Designing a small binder for a BolA family protein

The target was a BolA family transcriptional regulator from Pseudomonadota. Its binding site combined a helical face, neighbouring beta strands and a few loop residues.

The target sequence, which may be one domain of the protein: MIDPEQIKGWIAESLACDHVQVDGDGHHFEAVIVSPAFRGKSRVQQHQLVYAALGERMRADIHALSMKTFTPEDWQQAGRG

The starting design, an 86-residue minibinder: MDREKLREHVERVERELVALAEPEDRRFIRANFEQLLPDIVEEVETEGQLAKTLKMIVHLSVPESQKPEMLRLVKRRAREFFRENN

The two are predicted to dock like this:
Amino acid sequence: MIDPEQIKGWIAESLACDHVQVDGDGHHFEAVIVSPAFRGKSRVQQHQLVYAALGERMRADIHALSMKTFTPEDWQQAGRG
Amino acid sequence: MDREKLREHVERVERELVALAEPEDRRFIRANFEQLLPDIVEEVETEGQLAKTLKMIVHLSVPESQKPEMLRLVKRRAREFFRENN
Repeated sequence: MIDPEQIKGWIAESLACDHVQVDGDGHHFEAVIVSPAFRGKSRVQQHQLVYAALGERMRADIHALSMKTFTPEDWQQAGRG
Repeated sequence: MDREKLREHVERVERELVALAEPEDRRFIRANFEQLLPDIVEEVETEGQLAKTLKMIVHLSVPESQKPEMLRLVKRRAREFFRENN
């Protein structure tokens, strides 16, 4: 069973993040990720960056993940900044 | 490219994947499509791009035991959409 804090750490190892929040029940996880690396990228590209950052862990350790991705600017406009 | 037909095709793929999924995984399939569908419809240009993105959604949404059939399905559906344009 994987702790949400482990997923947060794995994302932050490979992707510069202003904010990462992960919630979950050990099998299914929901994440919010805010990163300057997302600037100029579509949401598909942003998801691809997080997917790549997780690498083999997505296949081996994480059963299901949904995510919302934001640039720092988009995050601030959504009232979170 | 006909973006309205692409949207309808991708929405159909979502429904097919939901039907194949275990009940506990269905909301994650829907959530990942909800996040990505607008950008898929706007930005996909090739069979390879569509297949890659749909495979990522499968990998994100369901555990390994459900993946083989779903990965075959999304690859086939991406090929089908582009066959008449290639």

All structures and outcomes here were computed by a model, and none was confirmed by experiment. Each round made one or two replacements in the best binder so far, called the template.

1. Let's talk about S61→W, in the binder's third helix, where serine only grazed target H63 and A64. The replacement was predicted to hurt binding badly and was dropped. Tryptophan merely brushed target A64 and L65, while binder R27 lost its salt bridge to target E30 and other contacts with that strand disappeared. The bulky ring probably shifted the binder's seating.

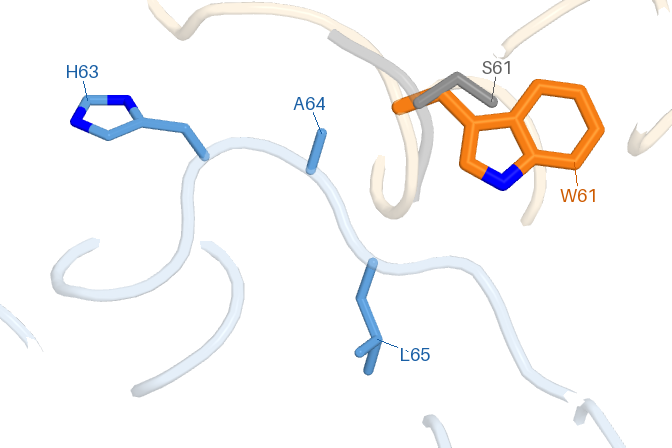
S61→W beside target H63, A64 and L65, with the old side chain gray, the new one orange and target residues blue. These views use one predicted model apiece and draw its polar contacts as dashes; the discussion ignores those that don't recur across predictions.

2. Q35→E came with L60→Q. Binder Q35, in the second helix, skimmed target R43, H47, M67 and K68; L60, in the third, rested against target Y51, M58, L65 and M67. For this variant, predicted affinity fell, and the template stayed. E35 formed salt bridges with target R43 and K68. Q60 kept a backbone hydrogen bond to target L65 but lost the leucine's hydrophobic packing, the likelier source of the drop.

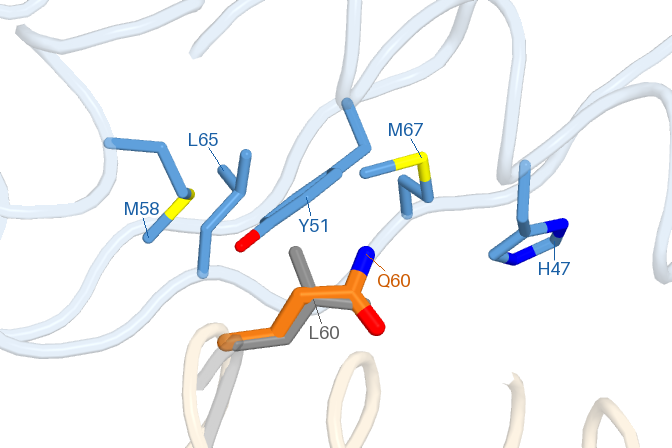
L60→Q with target H47, Y51, M58, L65 and M67.

3. E43→D shortened a second-helix residue hydrogen-bonded to target S42, while L60→I reshaped the leucine lying among target Y51, M58, L65 and M67. The pair's modelled affinity trailed the template's, so neither was kept. D43 preserved the hydrogen bond, but I60 no longer packed against target L65 or M67. Isoleucine branches nearer the backbone and may have fitted less well, though neither replacement was tested alone.

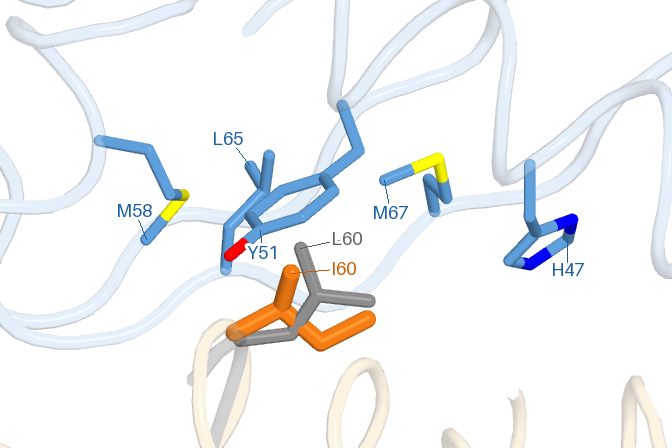
L60→I with target H47, Y51, M58, L65 and M67.

4. D25→L and F28→L altered the second helix, where D25 hydrogen-bonded to target H28 and F28 spread over target H28, F29, E30, A64, L65 and S66. This form was predicted to grip about as tightly and was not adopted. L25 leaned on target H28, while L28 no longer reached target F29 or E30. Added packing at one position may have offset losses at the other.

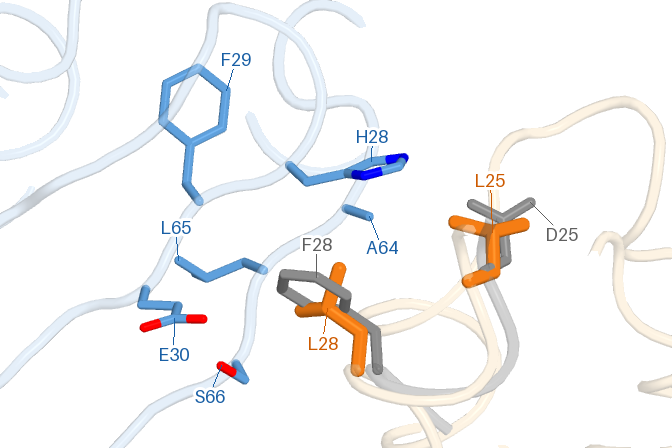
D25→L and F28→L with target H28, F29, E30, A64, L65 and S66.

5. N32→T replaced a second-helix asparagine that hydrogen-bonded to the backbone of target L65 and lay against target S66. Once it was made, the binder was expected to hold about as tightly as the template, which stayed. Threonine hardly reached either residue, suggesting that the hydrogen bond was dispensable.

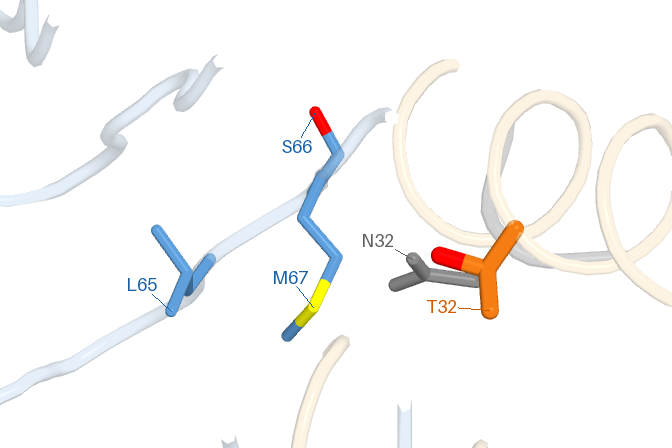
N32→T with target L65, S66 and M67.

6. Next came E24→H, early in the second helix, where glutamate rested on target H28. Computed affinity was roughly maintained, and the template was unchanged. Histidine made only glancing contact with that residue, so the original packing probably contributed little.

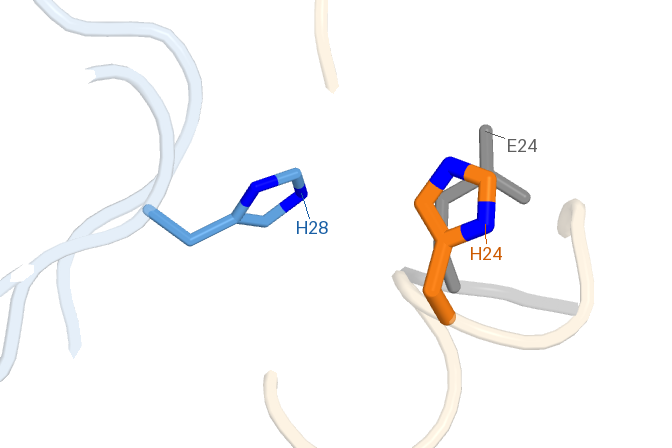
E24→H with target H28.

7. Consider L36→A together with M56→S. Binder L36, in the second helix, covered target R43, V44 and H47; M56, in the third, covered target H47, Q48 and Y51. The pair was predicted to hurt binding severely and was discarded. The binder could no longer be placed reliably, leaving no new contacts to interpret. Shrinking both side chains probably hollowed out the interface's hydrophobic centre, though their separate shares were unknown.

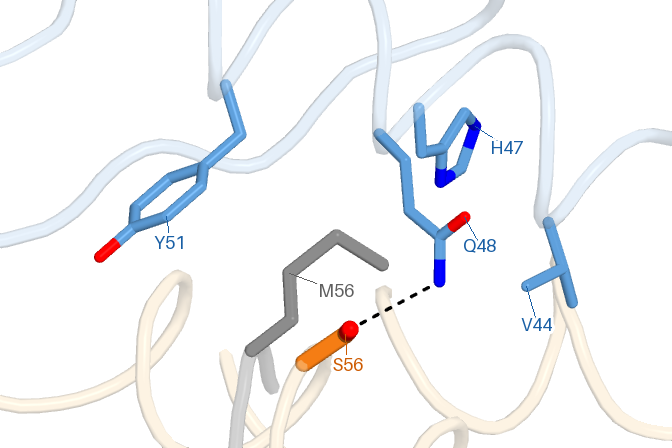
M56→S with target V44, H47, Q48 and Y51.

8. L60→Y put an aromatic ring where leucine met target Y51, M58, L65 and M67. For this variant, modelled affinity fell, and leucine stayed. Tyrosine retained those contacts and added hydrogen bonds to the backbone of target H47 and Y51, so the contacts did not explain the decline. Perhaps accommodating a larger, more polar group cost more than the bonds returned.

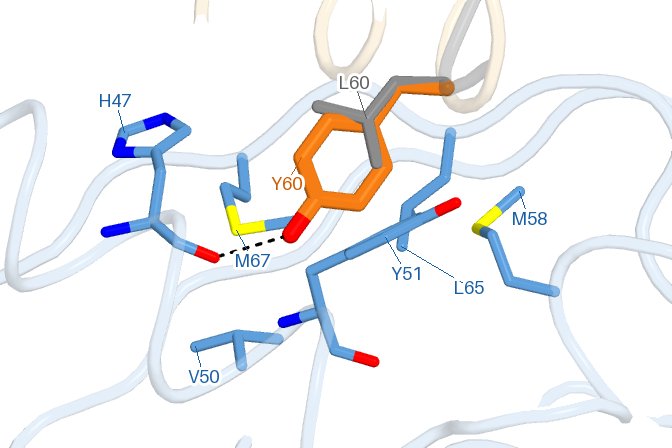
L60→Y with target H47, V50, Y51, M58, L65 and M67.

9. E43→H and E64→Y replaced two glutamates, the first hydrogen-bonded to target S42 and the second, in the fourth helix, touching target R59. Their predicted affinity about equalled the template's, and neither was carried forward. H43 only skimmed target S42 and Y64 found no stable partner. Binder D39 gained hydrogen bonds to target S42 and the V44 backbone, possibly compensating.

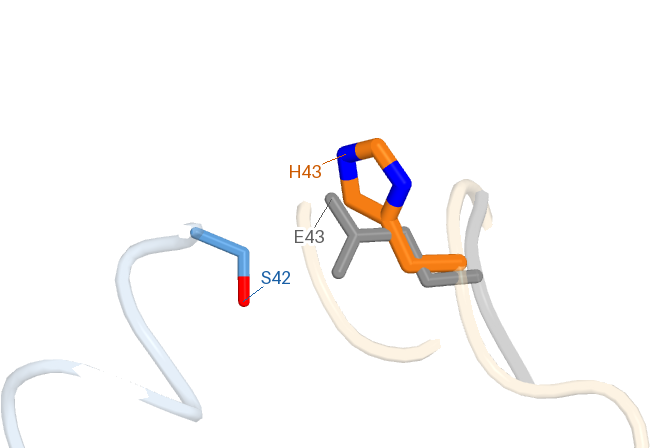
E43→H with target S42.

10. Q35→E returned, now with T53→I. Binder Q35 lightly touched target R43, H47, M67 and K68, while T53, in the third helix, sat against target V44. This form was predicted to grip more tightly and became the template. E35 formed salt bridges with target R43 and K68, I53 stayed on target V44, and binder D39 joined it there. Both matching charges and a more hydrophobic partner for the valine could have helped. The same bridges appeared in round 2, where L60→Q may have masked any benefit.

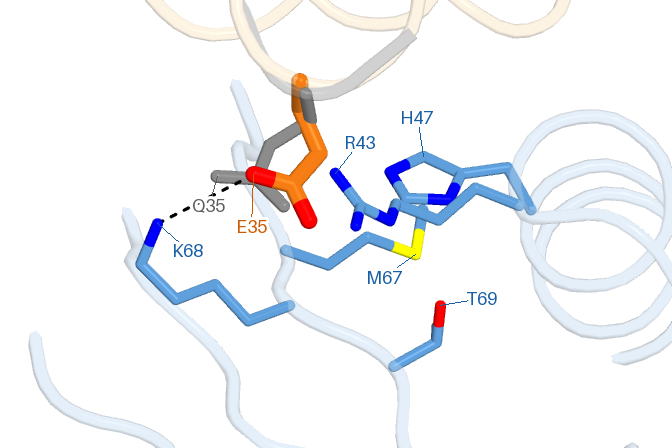
Q35→E with target R43, H47, M67, K68 and T69.

11. L36→M exchanged the leucine lying across target R43, V44 and H47. With it in place, the expected grip was about the same, and the template stood. Methionine kept target V44 and H47 but let go of R43, while binder E35 picked up target H47. Another hydrophobic side chain of similar size apparently sufficed.

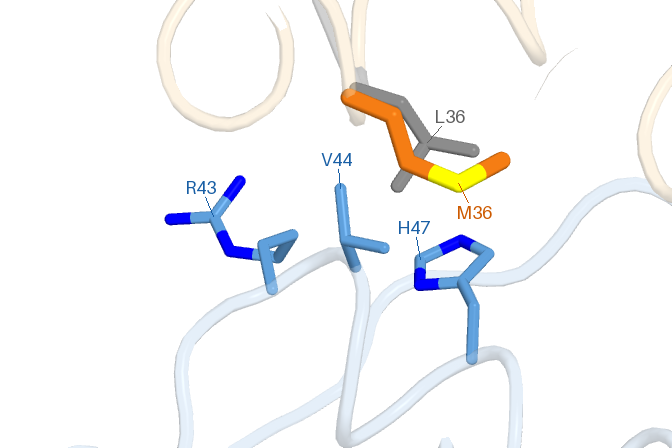
L36→M with target R43, V44 and H47.

12. F28→N removed the binder ring spanning target H28 to E30 and A64 to S66. Predicted affinity was roughly maintained, and phenylalanine stayed. Asparagine packed only against target A64. The contacts did not explain this tolerance; the ring's broad footprint may have overstated its worth.

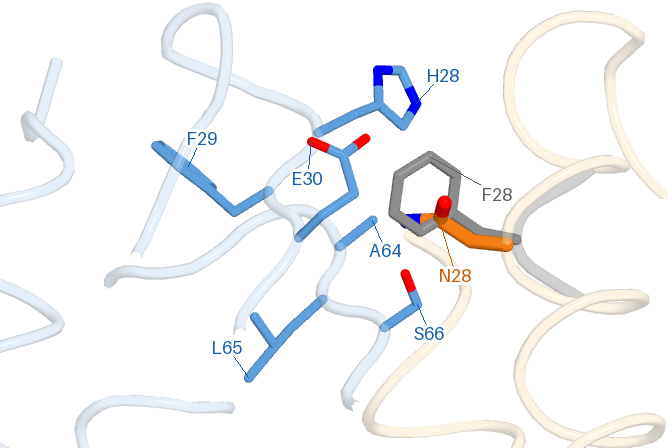
F28→N with target H28, F29, E30, A64, L65 and S66.

13. Let's turn to L60→H, again at the leucine facing target Y51, M58, L65 and M67. It hurt modelled binding greatly and was rejected. Histidine kept the backbone hydrogen bond and most of the packing, losing that with target L65. Together with the glutamine, isoleucine and tyrosine results, this suggested that the patch favored both leucine's nonpolar character and its shape.

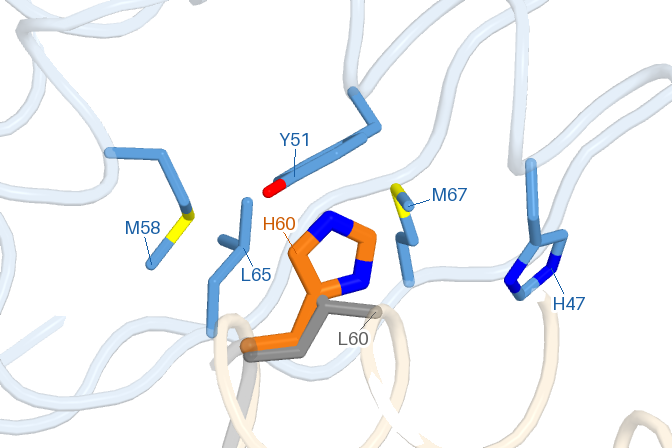
L60→H with target H47, Y51, M58, L65 and M67.

14. I53→W was paired with V62→N. Binder I53 pressed on target V44, and V62, in a loop, grazed target H63. Predicted affinity fell relative to the template, which was retained. W53 still met target V44 and added a hydrogen bond to target Q48, while N62 remained peripheral. The contacts offered no clear cause, though tryptophan's bulk or an altered loop was plausible.

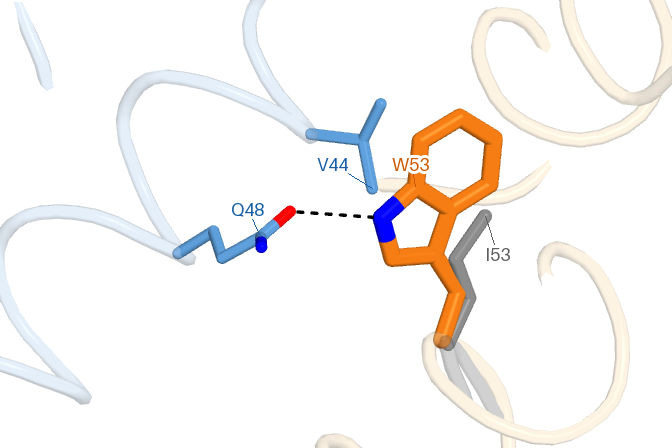
I53→W with target V44 and Q48.

15. N32→K replaced the asparagine touching target S66 and the backbone of target L65. Its computed affinity trailed the template's, so it was dropped. Lysine only brushed target L65, S66 and M67, and binder E35 lost its salt bridge to target K68. Because threonine had given up asparagine's hydrogen bond without penalty, lysine's length or positive charge was the likelier problem.

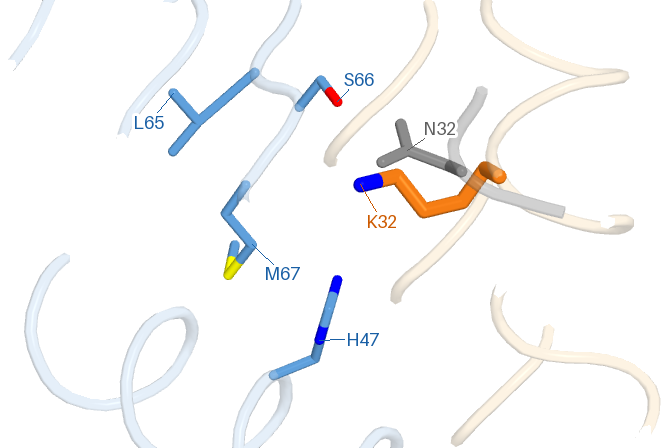
N32→K with target H47, L65, S66 and M67.

16. D25→Y replaced an aspartate that, in this template, hydrogen-bonded to target H28 and H63. This form was predicted to grip more tightly and became the new template. Tyrosine lay against target H28 and A64, while binder E24 traded its packing and backbone hydrogen bond with target H28 for a different hydrogen bond to it. A broad ring probably covered this surface better than a small charged group.

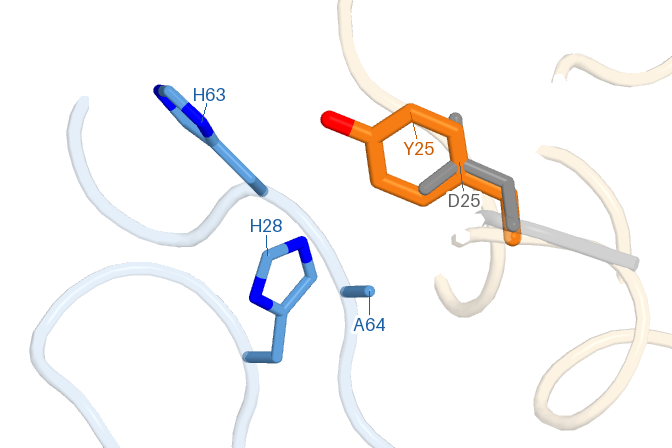
D25→Y with target H28, H63 and A64.

17. I40→E introduced a charge in the second helix, where isoleucine scarcely reached target V44. Once it was made, the binder was expected to grip far more loosely, and isoleucine stayed. E40 hydrogen-bonded to target S42 and packed against target V44, but binder D39 and E43 lost their hydrogen bonds to the target's R43 backbone and S42, respectively. Crowding another acid between them may have disrupted that network, or isoleucine may have supported the binder's fold.

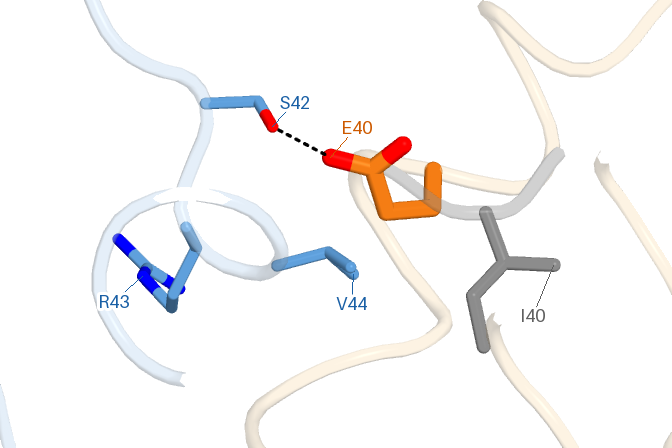
I40→E with target S42, R43 and V44.

18. Y25→T and F28→L removed two binder rings, both touching target H28 and A64, with F28 also reaching target L65 and S66. Predicted affinity worsened sharply, and neither was kept. L28 retained those partners, whereas T25 only grazed target H28. Since position 28 had tolerated smaller residues earlier, losing tyrosine was the likelier cause, although the two changes may have compounded.

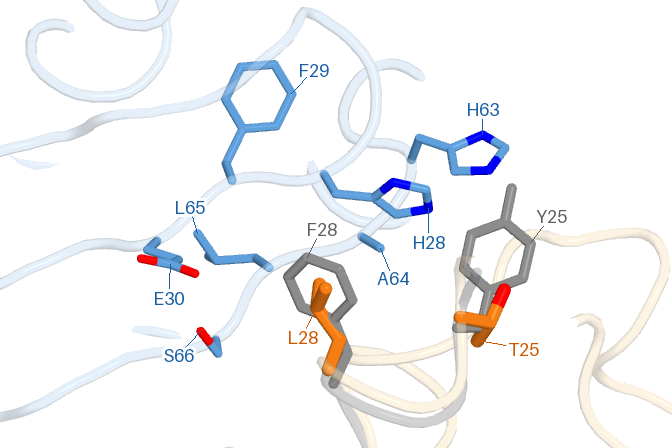
Y25→T and F28→L with target H28, F29, E30, H63, A64, L65 and S66.

The best design was the template from round 16, carrying D25→Y, Q35→E and T53→I. Its interface was confidently modelled, and its predicted binding was far better than that of the starting design.

Its sequence: MDREKLREHVERVERELVALAEPEYRRFIRANFEELLPDIVEEVETEGQLAKILKMIVHLSVPESQKPEMLRLVKRRAREFFRENN

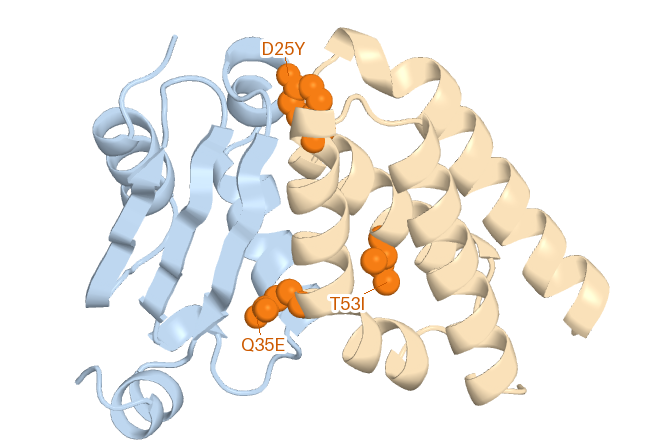
The whole final complex, with the target pale blue, the binder pale orange and side chains that differ from the start as orange spheres.

The predictions favored a hydrophobic centre of well-fitted side chains. Binder position 60 wanted leucine against target Y51, M58 and M67, with its backbone hydrogen-bonded to target L65. Leucine or methionine at binder position 36, alongside M56, covered the target helix from V44 to Y51. Around that centre, the models preferred tyrosine at position 25, against target H28 and A64, and the combination of glutamate at 35, near target R43 and K68, with isoleucine at 53, on target V44.

Binder positions 24, 28, 43 and 64 appeared more forgiving, and 32 accepted threonine. The predictions argued against replacing binder L60, shrinking L36 and M56 together, or removing the rings at 25 and 28 together. They also disfavored tryptophan at 61, lysine at 32, glutamate at 40, and tryptophan at 53 paired with asparagine at 62. Extra hydrogen bonds were an unreliable guide, since several replacements gained them and still lost predicted affinity.